Minibinder design against an Alkalidesulfovibrio sensor protein

The target is a protein from Alkalidesulfovibrio alkalitolerans annotated as a transcriptional regulator and histidine kinase sensor, or possibly one domain of it. Its binding site combines partly hydrophobic helical surfaces with acidic loops.

Target sequence: MDMLRERFGADLLRLEKLLHERYGMNAAAFDANGARVTTFVNWGNSLCPVIKDNPASASAICAVANGHFMRQARETGLPVSGECDAGLCKFCVPVKVNGDFLGVVGGCGRLPASGEVDTLCIASANGLSGEKIGILAQDCRPITDDELAEAVALARDQVSRMTSGAA

Starting binder, 77 residues: DIIDEFLSELSPEERRALQFRIYELERLGSRSDERFKEVFEDFREARERASGANQEDVLYTFRQRLRRLYRELRAAQ

None of these binders has been made or assayed; all structures and outcomes are predictions. Each step mutates the best design so far, called the template, and is compared with it.

Step 1 is F20I/Q64E/R67K. Binder Phe20 lies against target Leu120, Cys121 and Ser124, Gln64 hydrogen-bonds to the target's Glu83 backbone, and Arg67 pairs with target Glu83, Asp85 and Asp118. Engineered into the template, the mutations sharply loosen predicted binding. Ile20 loses Leu120, Lys67 keeps only the Glu83 salt bridge, and Glu64 sits beside Glu83 and Asp85. Adding an acid to this acidic region while weakening its charge pairing probably hurts.

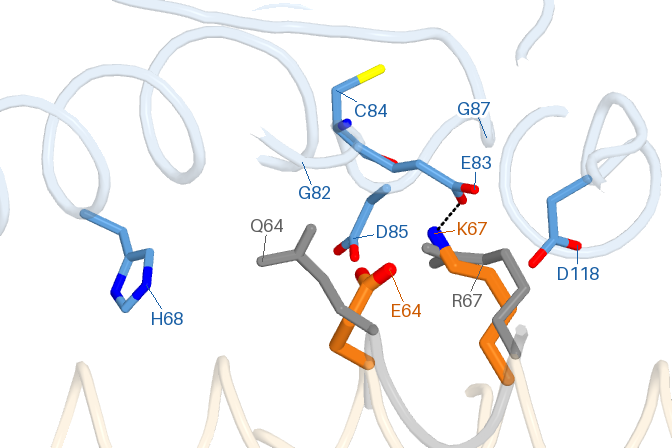
R67K and Q64E near target Glu83, Asp85 and Asp118, with old side chains gray, new ones orange and target residues blue. These views use one predicted model apiece and draw its polar contacts as dashes; some don't hold up in repeat predictions, and the text doesn't count them.

Step 2 is Y60G/T61N/Q64H. Binder Tyr60 rests on target Val64, Ala65, His68 and Phe69, Thr61 grazes His68, and Gln64 contacts Glu83. With these mutations in place, the binder is predicted to fall far short of the template. No reliable bound arrangement emerges. Glycine cannot cover the patch beneath the tyrosine ring, a plausible cause, though the other mutations may contribute.

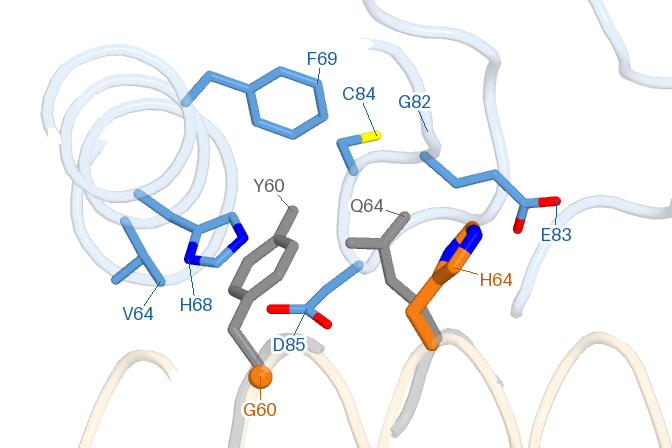
Y60G and Q64H, laid onto the template's pose, near target Val64, His68, Phe69 and Glu83.

Step 3 is R67Y/R71Y/R74G. Binder Arg67 sits among the target's acids, while binder Arg71 and Arg74 pair with target Glu83 and Glu116, respectively. Predicted binding worsens. The binder shifts, Tyr67 meets Asp118, Tyr71 lies along target Ser114 to Glu116, and Gly74 makes no lasting contact. The new packing apparently fails to repay the lost salt bridges.

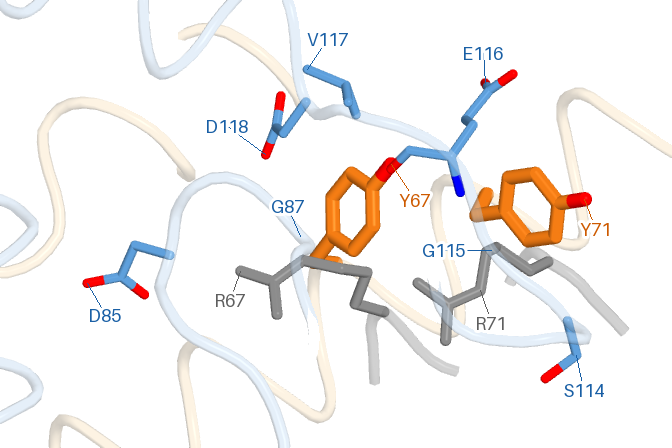
R67Y and R71Y near target Ser114, Gly115, Glu116 and Asp118.

Step 4 is F20Y/E56G/R71Y. Binder Phe20 covers the Leu120 patch, Glu56 pairs with target Arg71, and the binder's own Arg71 pairs with Glu83. The set seems to hurt modelled binding badly. Tyr20 keeps the same partners, Gly56 hardly reaches target Arg71, and Tyr71 contacts Glu116. Lost charge pairing may matter, as may glycine's tendency to destabilize helices.

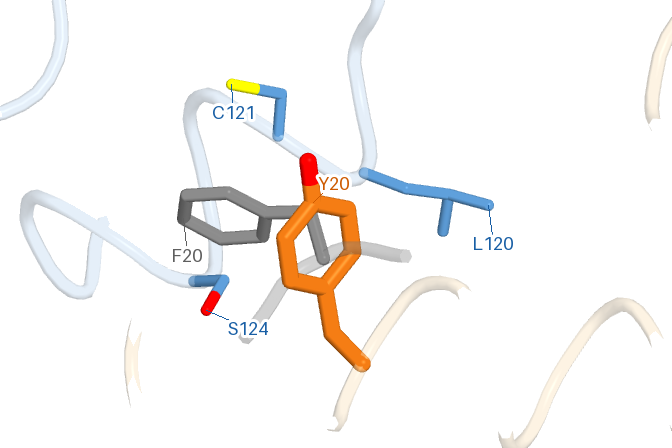
F20Y, with the old binder laid onto the new pose, near target Leu120, Cys121 and Ser124.

Step 5 is D57G/Y60H/R74Y. Binder Asp57 hydrogen-bonds to target His68 and pairs with target Arg71, Tyr60 covers the neighboring patch, and Arg74 pairs with Glu116. Basically, the mutations push predicted binding steeply downward. The variant has no dependable pose, so contacts cannot explain the result. A smaller, more polar ring at 60 and the loss of Asp57 may together undermine the grip around His68.

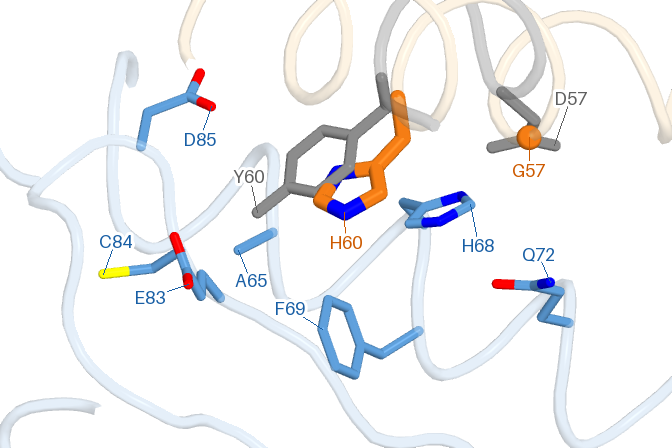
Y60H and D57G near target Ala65, His68, Phe69 and Gln72.

Step 6 is F20L/E56Q/R67N, replacing the binder's ring on the Leu120 patch, its acid facing target Arg71 and its arginine between the acidic loops. Built into the template, these mutations loosen predicted binding. Leu20 retains only Leu120, Gln56 skims target Arg71, and Asn67 scarcely reaches Asp118. Short, neutral asparagine seems poorly suited to spanning the loops.

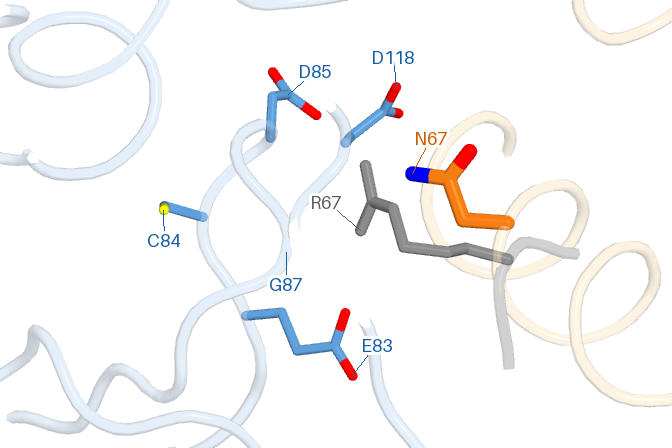
R67N near target Glu83, Asp85 and Asp118.

Step 7 is E24R/Y60F/R71F. Binder Glu24 sits near the like-charged target Asp118, Tyr60 hydrogen-bonds to the Glu83 backbone from its patch, and binder Arg71 pairs with Glu83. With these in place, the binder is predicted to outbind the template, and it becomes the new template. Arg24 takes over the Asp118 salt bridge from binder Arg21, Phe60 keeps the packing without the hydrogen bond, and Phe71 rests on Glu116 and Asp118. Turning repulsion into attraction is a likely benefit, although no mutation is isolated.

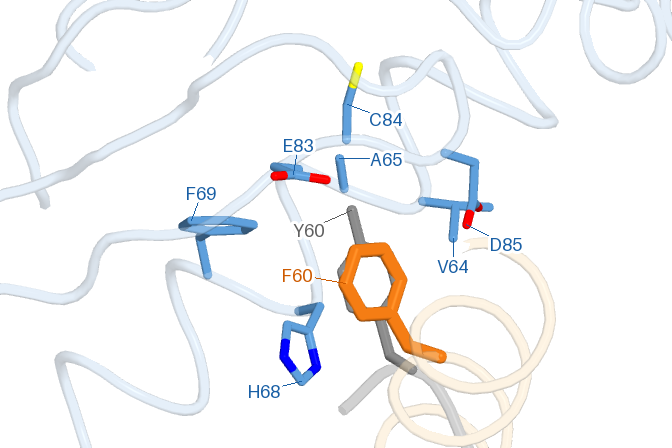
Y60F near target Val64, Ala65, His68, Phe69 and Glu83.

Step 8 is E56Y/R63L/R74N. Binder Glu56, Arg63 and Arg74 form salt bridges with target Arg71, Asp85 and Glu116, respectively. Computed binding with this set worsens greatly. None of the replacements makes substantial contact, and binder Phe20 slips off Leu120 and Cys121 onto target alanines. Giving up charge pairs with nothing in their place probably explains the drop.

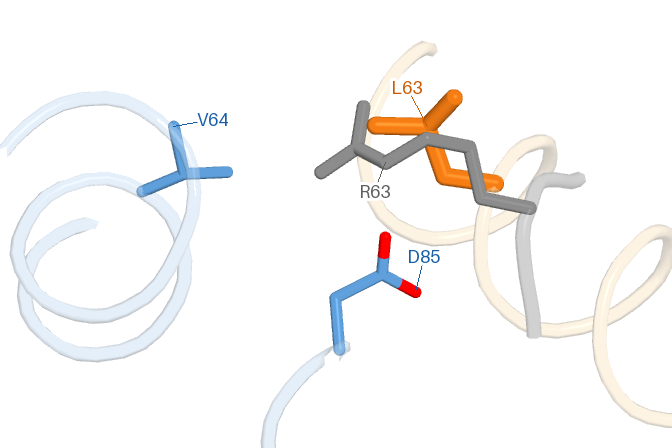
R63L near target Val64 and Asp85.

Step 9 is F20A/R21K/F60Y. Binder Phe20 and Phe60 cover their helical patches, while Arg21 brushes target Asp85 and Cys121. The combination seems to hurt predicted binding. Ala20 loses Ser124, Lys21 engages Asp85 and Asp118, and Tyr60 regains its backbone hydrogen bond. Binder Arg67 and Phe71 stop resting on Asp118, so lost packing may outweigh the added polar contacts.

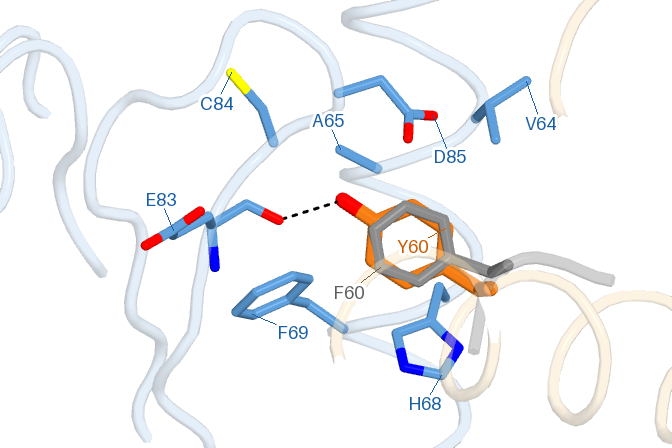
F60Y near target Val64, His68, Phe69 and Glu83.

Step 10 is R16Y/N54R/F60W. Binder Arg16 and Asn54 have no lasting target contact, and Phe60 occupies the His68 patch. Overall, the mutations move predicted binding essentially nowhere, and the template stays. Tyr16 grazes Ser124, Arg54 pairs with target Glu75, and Trp60 extends to target Cys84 and Asp85 while hydrogen-bonding to His68. The patch apparently accepts a larger ring, but the added contacts bring no clear gain.

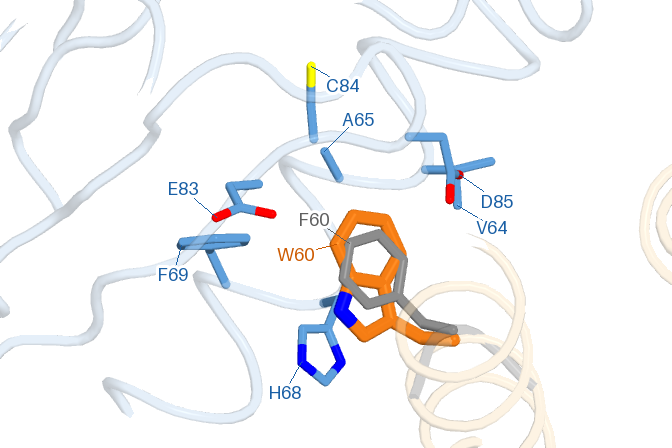
F60W near target His68, Phe69, Cys84 and Asp85.

Step 11 is R24M/A53L/F71I. Binder Arg24 pairs with Asp118, Ala53 just reaches target Arg71, and Phe71 lies across Glu116 and Asp118. Introduced into the template, the mutations weaken modelled binding. Leu53 settles against target Arg71, but Met24 disengages and Ile71 keeps only Glu116. Both positions lose Asp118, a possible cause, even though binder Arg21 and Arg67 now pair with it.

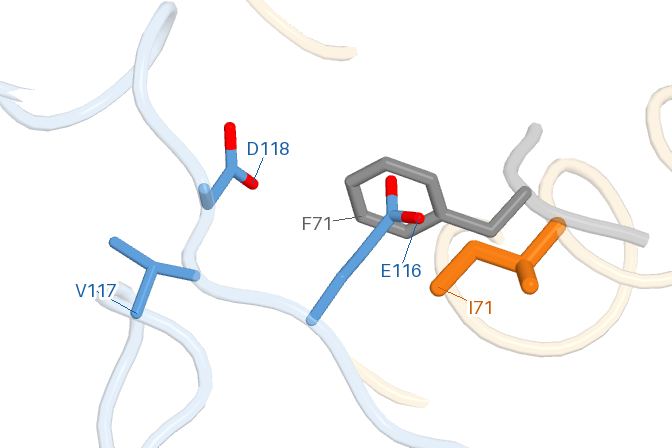
F71I near target Glu116, Val117 and Asp118.

Step 12 is F20Y/E56Y/R74Q. Binder Phe20 covers the Leu120 patch, while Glu56 and Arg74 pair with target Arg71 and Glu116. With this set in place, the binder is expected to underperform the template. Tyr20 keeps its partners, whereas Tyr56 and Gln74 only skim theirs. This suggests that the cost lies in the unreplaced contacts at 56 and 74.

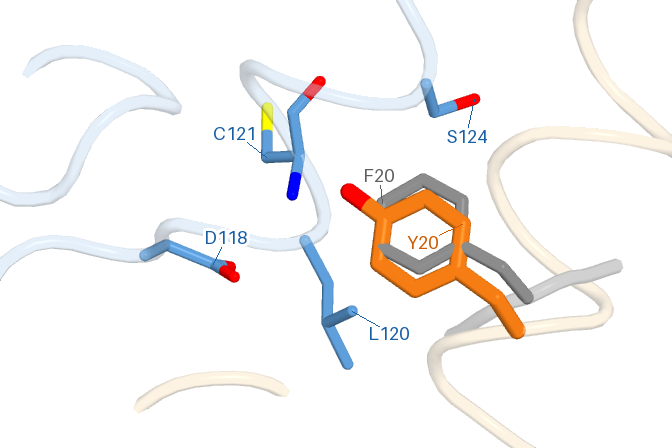
F20Y near target Leu120, Cys121 and Ser124.

Step 13 is F20E/E56F/F71E. Binder Phe20 and Phe71 cover the Leu120 patch and the Glu116 loop, and Glu56 pairs with target Arg71. Predicted binding worsens severely. Glu20 holds only Leu120, Phe56 makes glancing contact with target Arg71, and Glu71 sits close to Glu116. The new acids likely sacrifice packing and add repulsion.

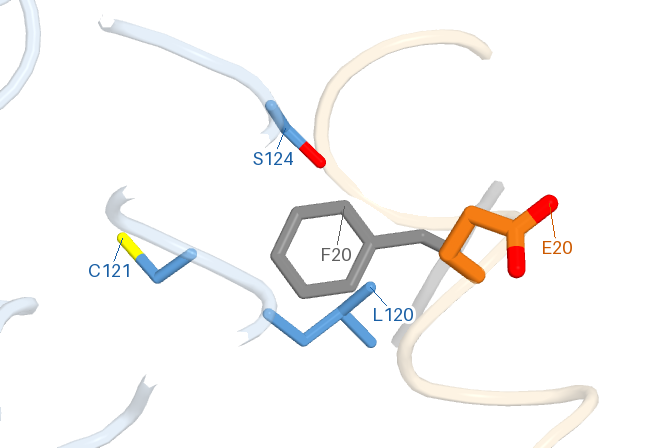
F20E near target Leu120, Cys121 and Ser124.

Step 14 is I3P/F20V/R24Q. Binder Ile3 has no stable target contact, Phe20 covers its patch, and Arg24 pairs with Asp118. The set seems not to matter for computed binding and is not carried forward. Pro3 stays out of contact, Val20 keeps Leu120 and Cys121, and Gln24 hydrogen-bonds to Asp118 and leans on Leu120. Binder Arg21 gains salt bridges with Asp85 and Asp118, which may compensate for the lost ring and charge.

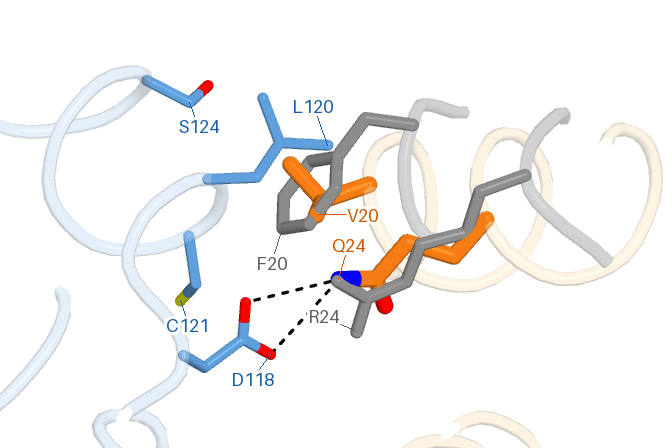
F20V and R24Q near target Asp118, Leu120, Cys121 and Ser124.

Step 15 is F6V/E56L/R68K. Binder Phe6 makes no lasting target contact, Glu56 pairs with target Arg71, and Arg68 brushes Glu83. Basically, these mutations push predicted binding upward, and the variant becomes the template. Val6 and Lys68 contact the target as little as their predecessors, Leu56 lies against target Arg71, and binder Gln64 regains its hydrogen bond to the Glu83 backbone. Packing along the arginine's hydrocarbon stem may replace the salt bridge, though the other mutations could help indirectly.

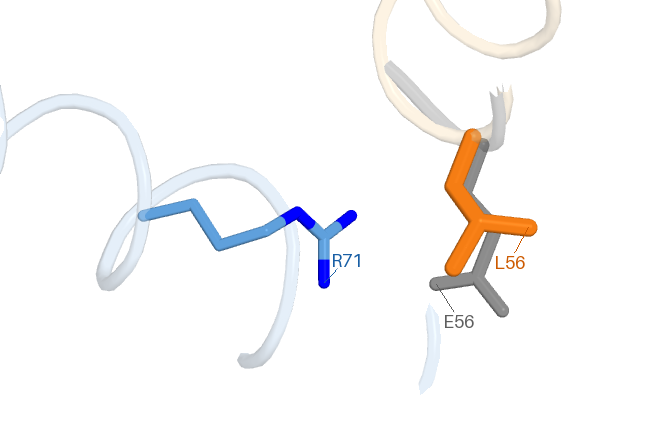
E56L beside target Arg71.

The best design overall combines E24R/Y60F/R71F with F6V/E56L/R68K, and is predicted to bind better than the start, with a confidently modelled interface.

Final sequence: DIIDEVLSELSPEERRALQFRIYRLERLGSRSDERFKEVFEDFREARERASGANQLDVLFTFRQRLRKLYFELRAAQ

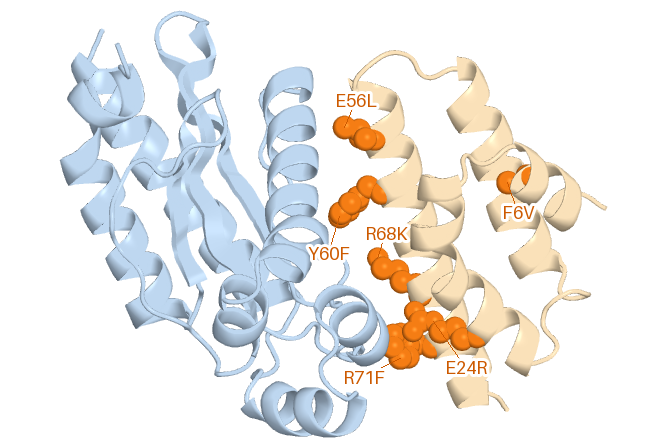
The final complex, with the target pale blue, the binder pale orange and side chains that differ from the start as orange spheres.

Because mutations always come in groups, preferences at single positions are inferences. On the binder's fourth helix, the predictions favor a large aromatic at 60, such as phenylalanine, over target Val64, Ala65, His68 and Phe69. Beside it, they favor Asp57 against target His68, Arg71 and Gln72, and a residue at 56 that engages target Arg71, as leucine or glutamate does. Toward the target's acidic loops, they favor binder Arg63, Arg67 and Arg74, a neutral hydrogen-bonding Gln64, and Phe71 for packing. On the second helix, they favor a hydrophobic residue at 20, phenylalanine or in one setting valine, and a partner for target Asp118 at 24, arginine or possibly glutamine. They disfavor acids at binder positions 20, 24, 64 and 71, glycine at interface positions, aromatics at 56, and removing salt bridges without a replacement contact.